The surface this binder covers, on a DUF1905 domain-containing protein from Agreia bicolorata, is a sheet of strands rich in aromatic side chains, bordered by loops that offer serines, threonines and a tryptophan. The binder is a 63-residue helical minibinder, and its second helix does most of the covering. Every structure and every verdict on binding below is computed; none of it has been measured in a laboratory.

Target sequence: MKPVIFDAQLYSLPSTNAWVFVSLPLDASDEIRERTSVPRPGFGSVYVTATIGSTTWTTSIFPESGGGPYVLPVKKTVRSAEGIAVGDTATVTVEIDLSRY

Starting binder, the first template: MTLDERLRALGRRAMRRYKNETDPAKKKALYYDLIVIKAIGFEKDPAQMAELIDGAKRDLDAI

Computed backbone of the complex, before any changes:
């Protein structure tokens, strides 16, 4: 699967002020969901390599209940390295190794 | 108790709360706390992981 490149606003959740997320585009989310539909344990999360600016890290993206966009957690070390915070818009690259699915 | 054991115990507690919750707003908040707990498992730095576990526990208790 080609890397997904998108702009997204960083947001926090009401339940967890320490955690910040971006949402993937819905069209990319639909393709990811289709191509990773193999039954597996867990929340249906998908392993990814994510890049913002010059920082690259590994994590998972997680489906929203009800089939909406996947969400990508943006951990504090990444936010600090890139100087970004809740409310900012960042350009995000997400890469998935589909051979795992 | 290791960090992995602490994280798994927190995950079990959050899952029980999620499954038993009937208020839609609280159930959504619990779902995202489950996401956070799973995401903590990718942290490689033990000191950072411990800090994140403590924060996720406080967040769960506030729901």
């Amino acid at each position: 699967m080609k890397p997904v490149i998108f702009d997204a606003q960083l947001y926090s959740l009401p339940s967890t002020n320490a955690w910040v997320f971006v949402s993937l585009p819905l069209d990319a989310s639909d393709e990811i969901r289709e191509r990773t539909s193999v039954p597996r344990p867990g929340f249906g999360s998908v392993y990814v390599t994510a890049t913002i600016g010059s920082t690259t890290w590994t994590t998972s993206i997680f489906p929203e209940s009800g089939g909406g966009p996947y969400v990508l957690p943006v951990k504090k070390t990444v936010r600090s390295a890139e100087g970004i915070a809740v409310g900012d818009t960042a350009t995000v690259t997400v890469e998935i190794d589909l051979s795992r699915y | 108790m290791t960090l992995d054991e602490r994280l798994r115990a927190l995950g079990r507690r959050a899952m029980r709360r999620y499954k038993n919750e009937t208020d839609p707003a609280k159930k959504k908040a619990l779902y995202y706390d489950l996401i956070v707990i799973k995401a903590i498992g990718f942290e490689k730095d033990p000191a950072q992981m411990a800090e994140l576990i403590d924060g996720a526990k406080r967040d769960l208790d506030a729901i």

At the outset, the binder's L34 and M15 sit on the target's F43, its I35 and K38 reach F62, and its V36, A39, I40 and L52 gather around W19. The binder's Y32 lies by L13 and E64, while D59 meets S15 and T16. Each round changes the current template and compares the result with it.

## Round 1: L34->V

L34 is on the binder's second helix, where it rests against the target's F43. Valine is also greasy but shorter. With L34->V, is binding to the target tightened or loosened?

Seemingly neither, according to the prediction, so the template stays as it is. V34 still meets F43, and the binder's Y31 now touches that ring too. Probably either nonpolar side chain is enough for this contact.

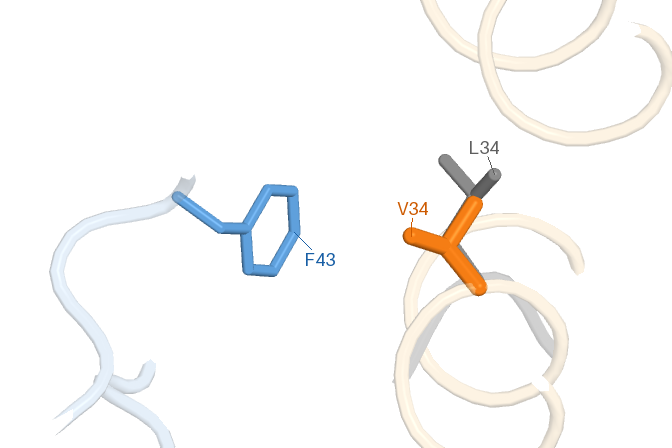
The L34->V mutation beside the target's F43, with the old side chain in gray, the new one in orange and the target in blue. Only one of the repeated predictions is pictured each time, with dashes for its possible hydrogen bonds; some don't hold up in repeat predictions, and the text doesn't count them.

## Round 2: A29->T

A29 is at the edge of the interface, only grazing the target's S15. Threonine adds a little bulk and a hydroxyl. Does the A29->T variant retain, exceed or fall short of the template's predicted binding?

It retains it, and the template is unchanged. T29 has no more than the same glancing contact with S15. Elsewhere, the binder's Y31 gains the target's S65 while D59 loses T16. A site with so little contact likely has little influence.

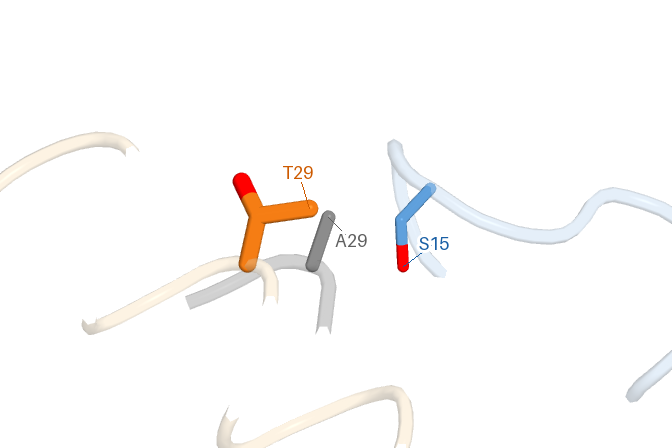
The A29->T mutation near the target's S15.

## Round 3: K38->R

K38 lays its long, positively charged side chain against the target's F62. Arginine keeps the charge and has a larger head. True or false: K38->R makes the binder a weaker binder of the target?

False; its predicted binding barely shifts, and the template stands. R38 touches G42 and F43 as well as F62, and the binder's Y31 picks up F43 and S65. Extra contacts alone, it seems, need not help when the charge still sits among largely nonpolar neighbors.

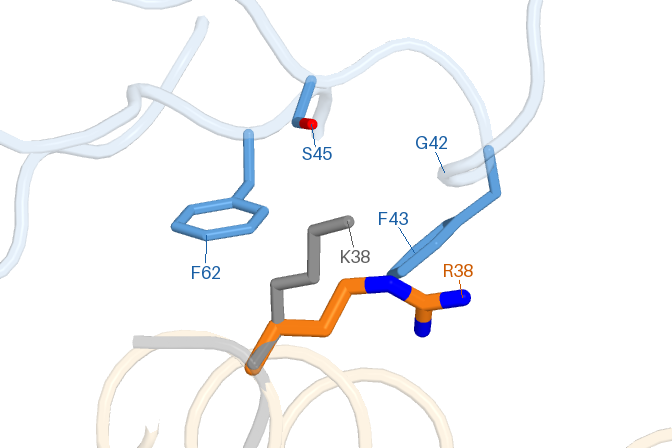
The K38->R mutation near the target's G42, F43, S45 and F62.

## Round 4: V36->F

V36 faces the target from the middle of the second helix, touching T16 and W19. Phenylalanine puts a much larger aromatic ring there. Suppose V36->F were present. Would this binder become a poorer binder of the target?

Yes, a poorer one by prediction, so V36 stays. The modelled complex is too uncertain for F36's contacts to be read. A plausible reason is size: the ring may be too bulky for a space that valine fills.

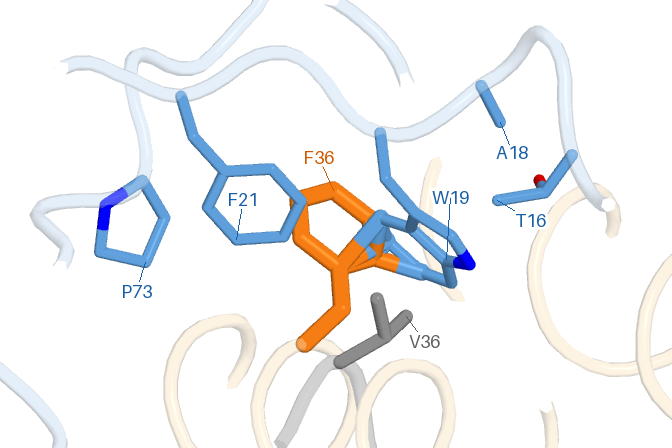
The V36->F mutation among the target's T16, A18, W19, F21 and P73.

## Round 5: L34->A

Back to L34 and its contact with the target's F43. Alanine cuts the side chain down to a single methyl group. Would L34->A be a gain or a loss for binding to the target?

Neither one, in the prediction, and L34 remains in the template. A34 still touches F43, and the binder's Y31 adds S65. The contact appears to ask little of this side chain, even in size.

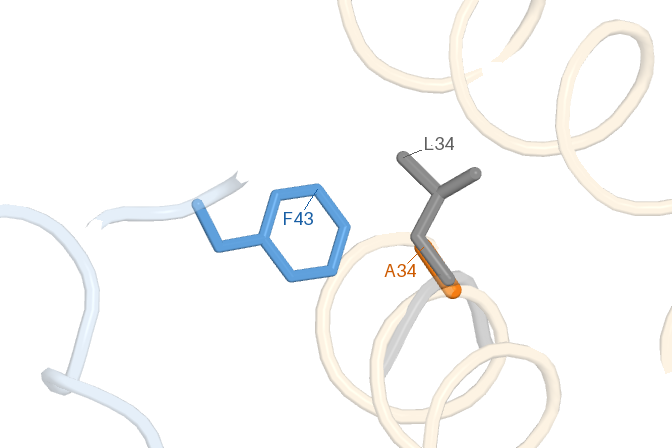
The L34->A mutation beside the target's F43.

## Round 6: L34->M

Now the same leucine, still against the target's F43, becomes methionine, which is longer and more flexible. With L34->M, is binding to the target tightened or loosened?

Neither, as far as the model can tell; the template carries on unaltered. M34 keeps F43. The binder's Y31 gains S65, and its D59 loses T16. Extra reach probably adds little where a shorter nonpolar chain already makes the contact.

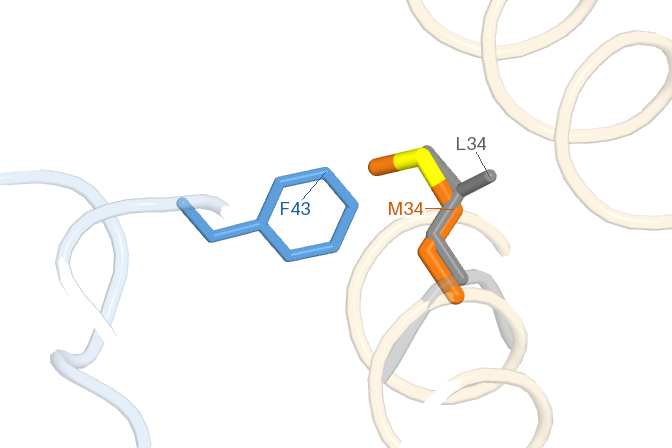
The L34->M mutation beside the target's F43.

## Round 7: D33->Q with K38->V

Two mutations arrive together. D33 has no steady contact with the target, while K38 lies on F62. Glutamine removes a negative charge, and valine replaces a long charged chain with a compact nonpolar one. Does the double variant retain, exceed or fall short of the template's binding?

It exceeds it, by prediction, and both mutations enter the template. Q33's side chain hydrogen-bonds to the backbone of the target's S15, and V38 still meets F62. Nearby, the binder's Y31 reaches F43, Y32 reaches Y11 and I35 reaches P73, though D59 loses T16. Valine plausibly suits the aromatic F62 better than a charge does, but the pair was tested only together, so neither mutation can claim the gain.

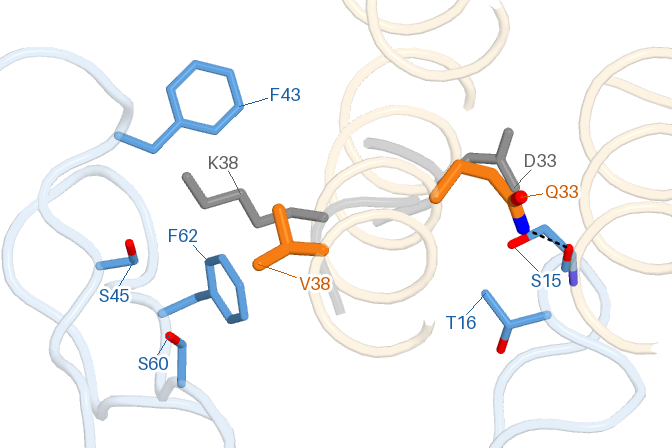
The K38->V and D33->Q mutations near the target's S15, T16, F43, S45, S60 and F62.

## Round 8: Y32->D

In the new template, the binder's Y32 is well buried: it touches the target's Y11, L13, F21 and V71, and hydrogen-bonds to Y11. Aspartate is small and negatively charged. True or false: Y32->D makes the binder a weaker binder of the target?

True, it is predicted to become weaker, so Y32 is kept. D32 holds on to L13 alone. The binder's I35 also loses P73 and I63 loses S15, while Y31 gains S65. A short charged group likely cannot replace an aromatic ring among these mostly nonpolar neighbors.

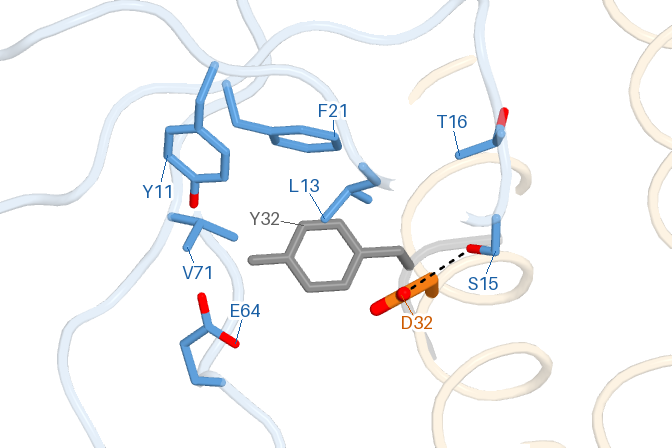
The Y32->D mutation among the target's Y11, L13, S15, T16, F21, E64 and V71.

## Round 9: L34->F

L34 still sits on the target's F43, and phenylalanine would set one aromatic ring against another. Suppose L34->F were present. Would this binder become a poorer binder of the target?

No, about as good as before in the prediction, and the template does not change. F34 keeps F43, and the binder's K28 gains L13. Q33 loses its hydrogen bond to S15, and I35 loses P73. Any benefit from the added ring may be offset by those losses.

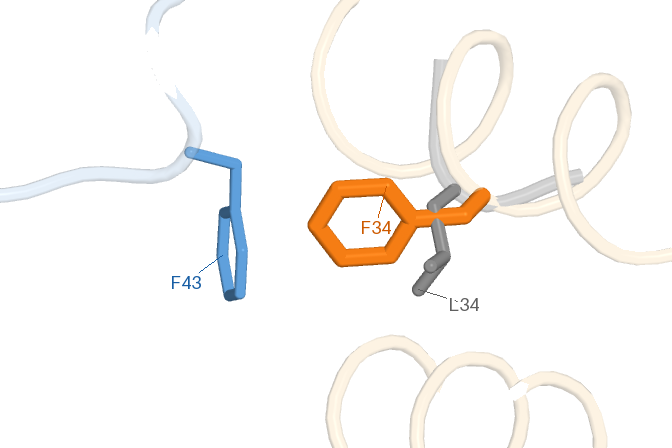
The L34->F mutation beside the target's F43.

## Round 10: A29->N

A29 again, barely in touch with the target's S15. Asparagine brings a polar group that can hydrogen-bond. Would A29->N be a gain or a loss for binding to the target?

Neither one, the prediction says, and A29 stays. Yet N29 does settle against S15 and hydrogen-bond to it. The binder's K28 also gains L13, and D59 gains a hydrogen bond to N17. A polar contact at the edge may add little if water can satisfy the same groups.

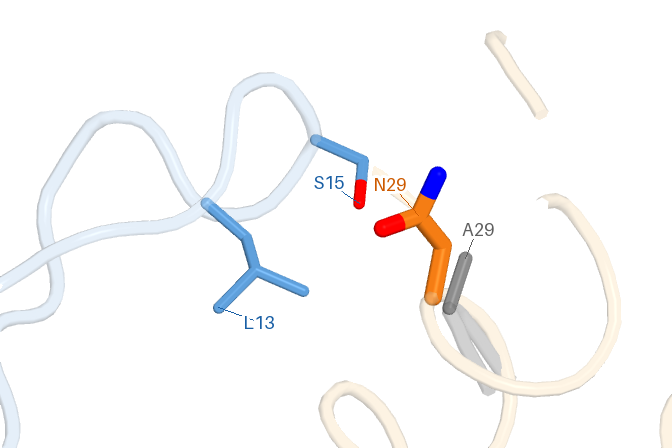
The A29->N mutation near the target's L13 and S15.

## Round 11: A39->S

A39 is a small residue fitted against the target's W19 and P73. Serine is nearly as small but carries a hydroxyl. With A39->S, is binding to the target tightened or loosened?

Neither, by the model's reckoning, so the template holds. S39 keeps W19 but loses P73. The binder's M15 loses F43, I35 loses P73 and F42 loses T58. The similar size of the two side chains may explain why so little changes overall.

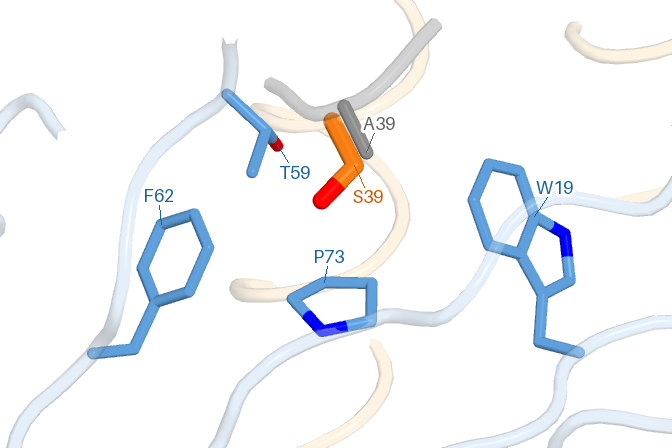
The A39->S mutation near the target's W19, T59, F62 and P73.

## Round 12: Y32->E

Y32 still has its ring among the target's Y11, L13, F21 and V71. Glutamate is charged like aspartate but reaches further. Does the Y32->E variant retain, exceed or fall short of the template's binding?

It falls short, by prediction, and Y32 stays once more. E32 touches L13 and hydrogen-bonds to S15. The binder's Q33 and D59 form hydrogen bonds to S15 and T16, but I35 loses P73 and I63 loses S15. The new polar contacts apparently do not make up for the missing aromatic ring.

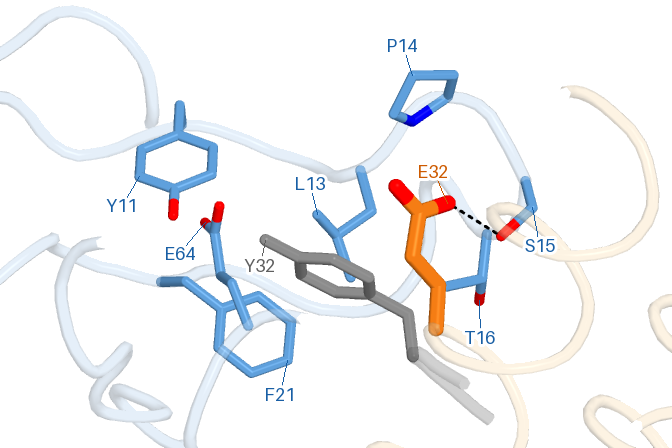
The Y32->E mutation among the target's Y11, L13, P14, S15, T16, F21 and E64.

## Round 13: L52->F

L52, on the binder's third helix, leans on the target's W19. Phenylalanine is larger and aromatic. True or false: L52->F makes the binder a weaker binder of the target?

False; its predicted binding hardly moves, and L52 remains. F52 keeps W19 and adds K75. More nonpolar surface seems to bring no clear advantage here.

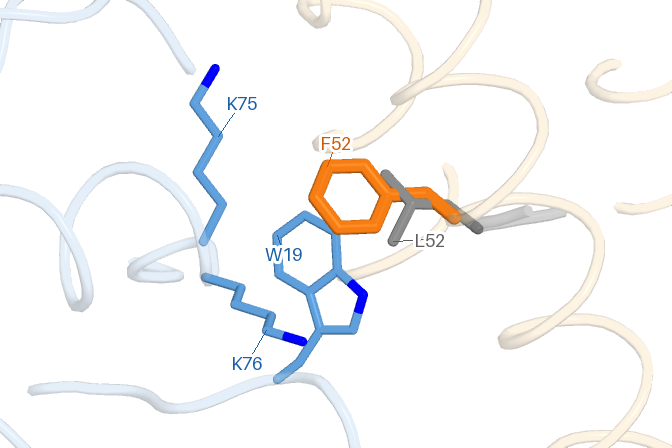
The L52->F mutation near the target's W19, K75 and K76.

## Round 14: L52->D

At the same position, still against the target's W19, aspartate swaps a greasy side chain for a small, negatively charged one. Suppose L52->D were present. Would this binder become a poorer binder of the target?

No, a better one, in the prediction, and D52 joins the template. D52 still touches W19, and the only other change is that the binder's Y31 gains S65. These contacts do not really explain the improvement. The target's nearby lysines might favor a negative charge, but no contact between them and D52 is seen.

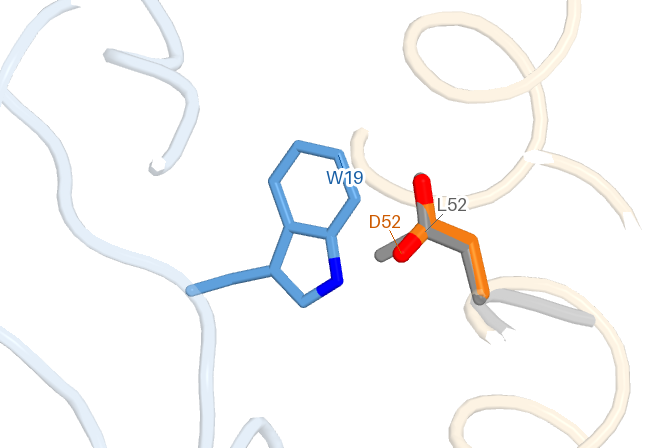
The L52->D mutation beside the target's W19.

## Round 15: I35->M

I35 lies in the middle of the second helix, against the target's F62, V71 and P73. Methionine is nonpolar too, but longer and unbranched. Would I35->M be a gain or a loss for binding to the target?

A gain, by prediction, and M35 is carried forward. It keeps F62 and V71 but gives up P73. The binder's Y32 gains E64, while Y31 loses S65 and Q33 loses its hydrogen bond to S15. The flexible methionine may settle better against these nonpolar neighbors, though the contact count alone would not suggest it.

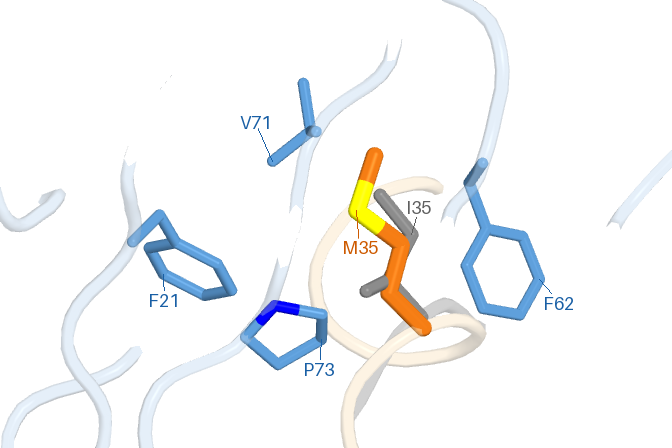
The I35->M mutation among the target's F21, F62, V71 and P73.

## Round 16: I40->L

I40 touches the target's W19. Leucine has the same atoms in a different arrangement, with its branch one carbon further out. With I40->L, is binding to the target tightened or loosened?

Loosened, and by a large margin in the prediction, so I40 stays. L40 still touches W19, so the listed contacts do not account for the drop. Since size and greasiness match, side-chain shape is the likeliest suspect.

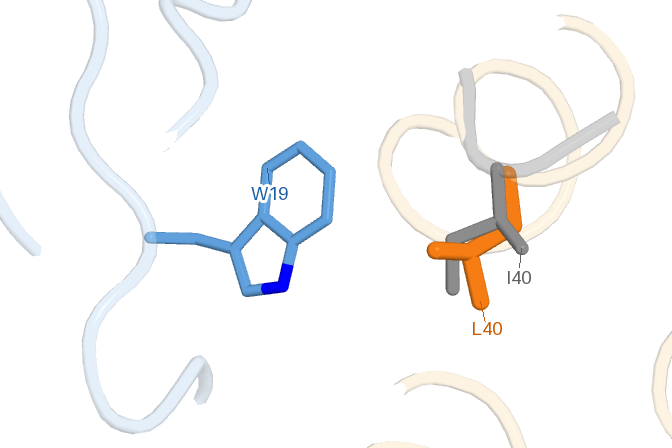
The I40->L mutation beside the target's W19.

## What this target wants from a binder

The best design is the template that came out of round 15. It carries D33->Q, K38->V, L52->D and I35->M, and it is predicted to bind far better than the start.

Final sequence: MTLDERLRALGRRAMRRYKNETDPAKKKALYYQLMVIVAIGFEKDPAQMAEDIDGAKRDLDAI

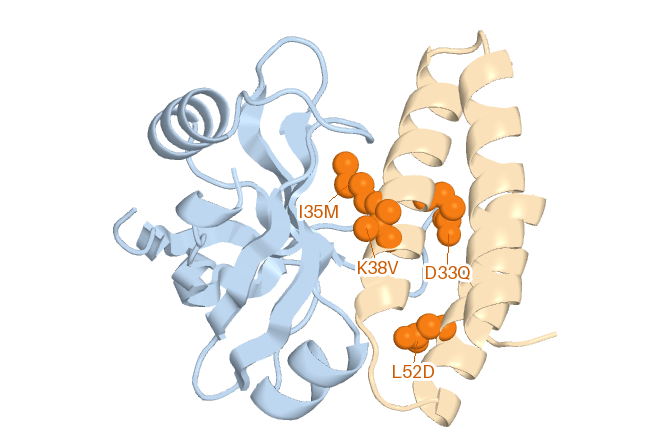
The whole final complex, with the target in pale blue, the binder in pale orange and the side chains that differ from the start as orange spheres.

The predictions favor a second helix that is nonpolar where it meets the sheet. Position 32 carries much of the interface and wants tyrosine: its ring sits among the target's Y11, L13, F21 and V71, and both acidic replacements are predicted to be weaker. Position 35 wants a nonpolar side chain against F62 and V71, with methionine preferred to isoleucine.

Around W19, shape seems to matter. Valine is favored over phenylalanine at 36, and isoleucine strongly over leucine at 40. Position 39 accepts alanine or serine, both small.

Other places are forgiving. Position 34 takes leucine, valine, alanine, methionine or phenylalanine against F43 with little predicted change, and position 29 tolerates alanine, threonine or asparagine at the rim.

Two lessons keep their doubts. Valine at 38 and glutamine at 33 help as a pair, with their shares unknown. Aspartate at 52 is favored over leucine, while phenylalanine is no better than leucine, but the contacts do not show why.

What to avoid, then, is an acidic residue in place of Y32, a large ring at 36, and a leucine at 40. It is also unwise to judge a mutation by its contacts alone: several add contacts without any predicted benefit, and the costliest keeps the contact it had.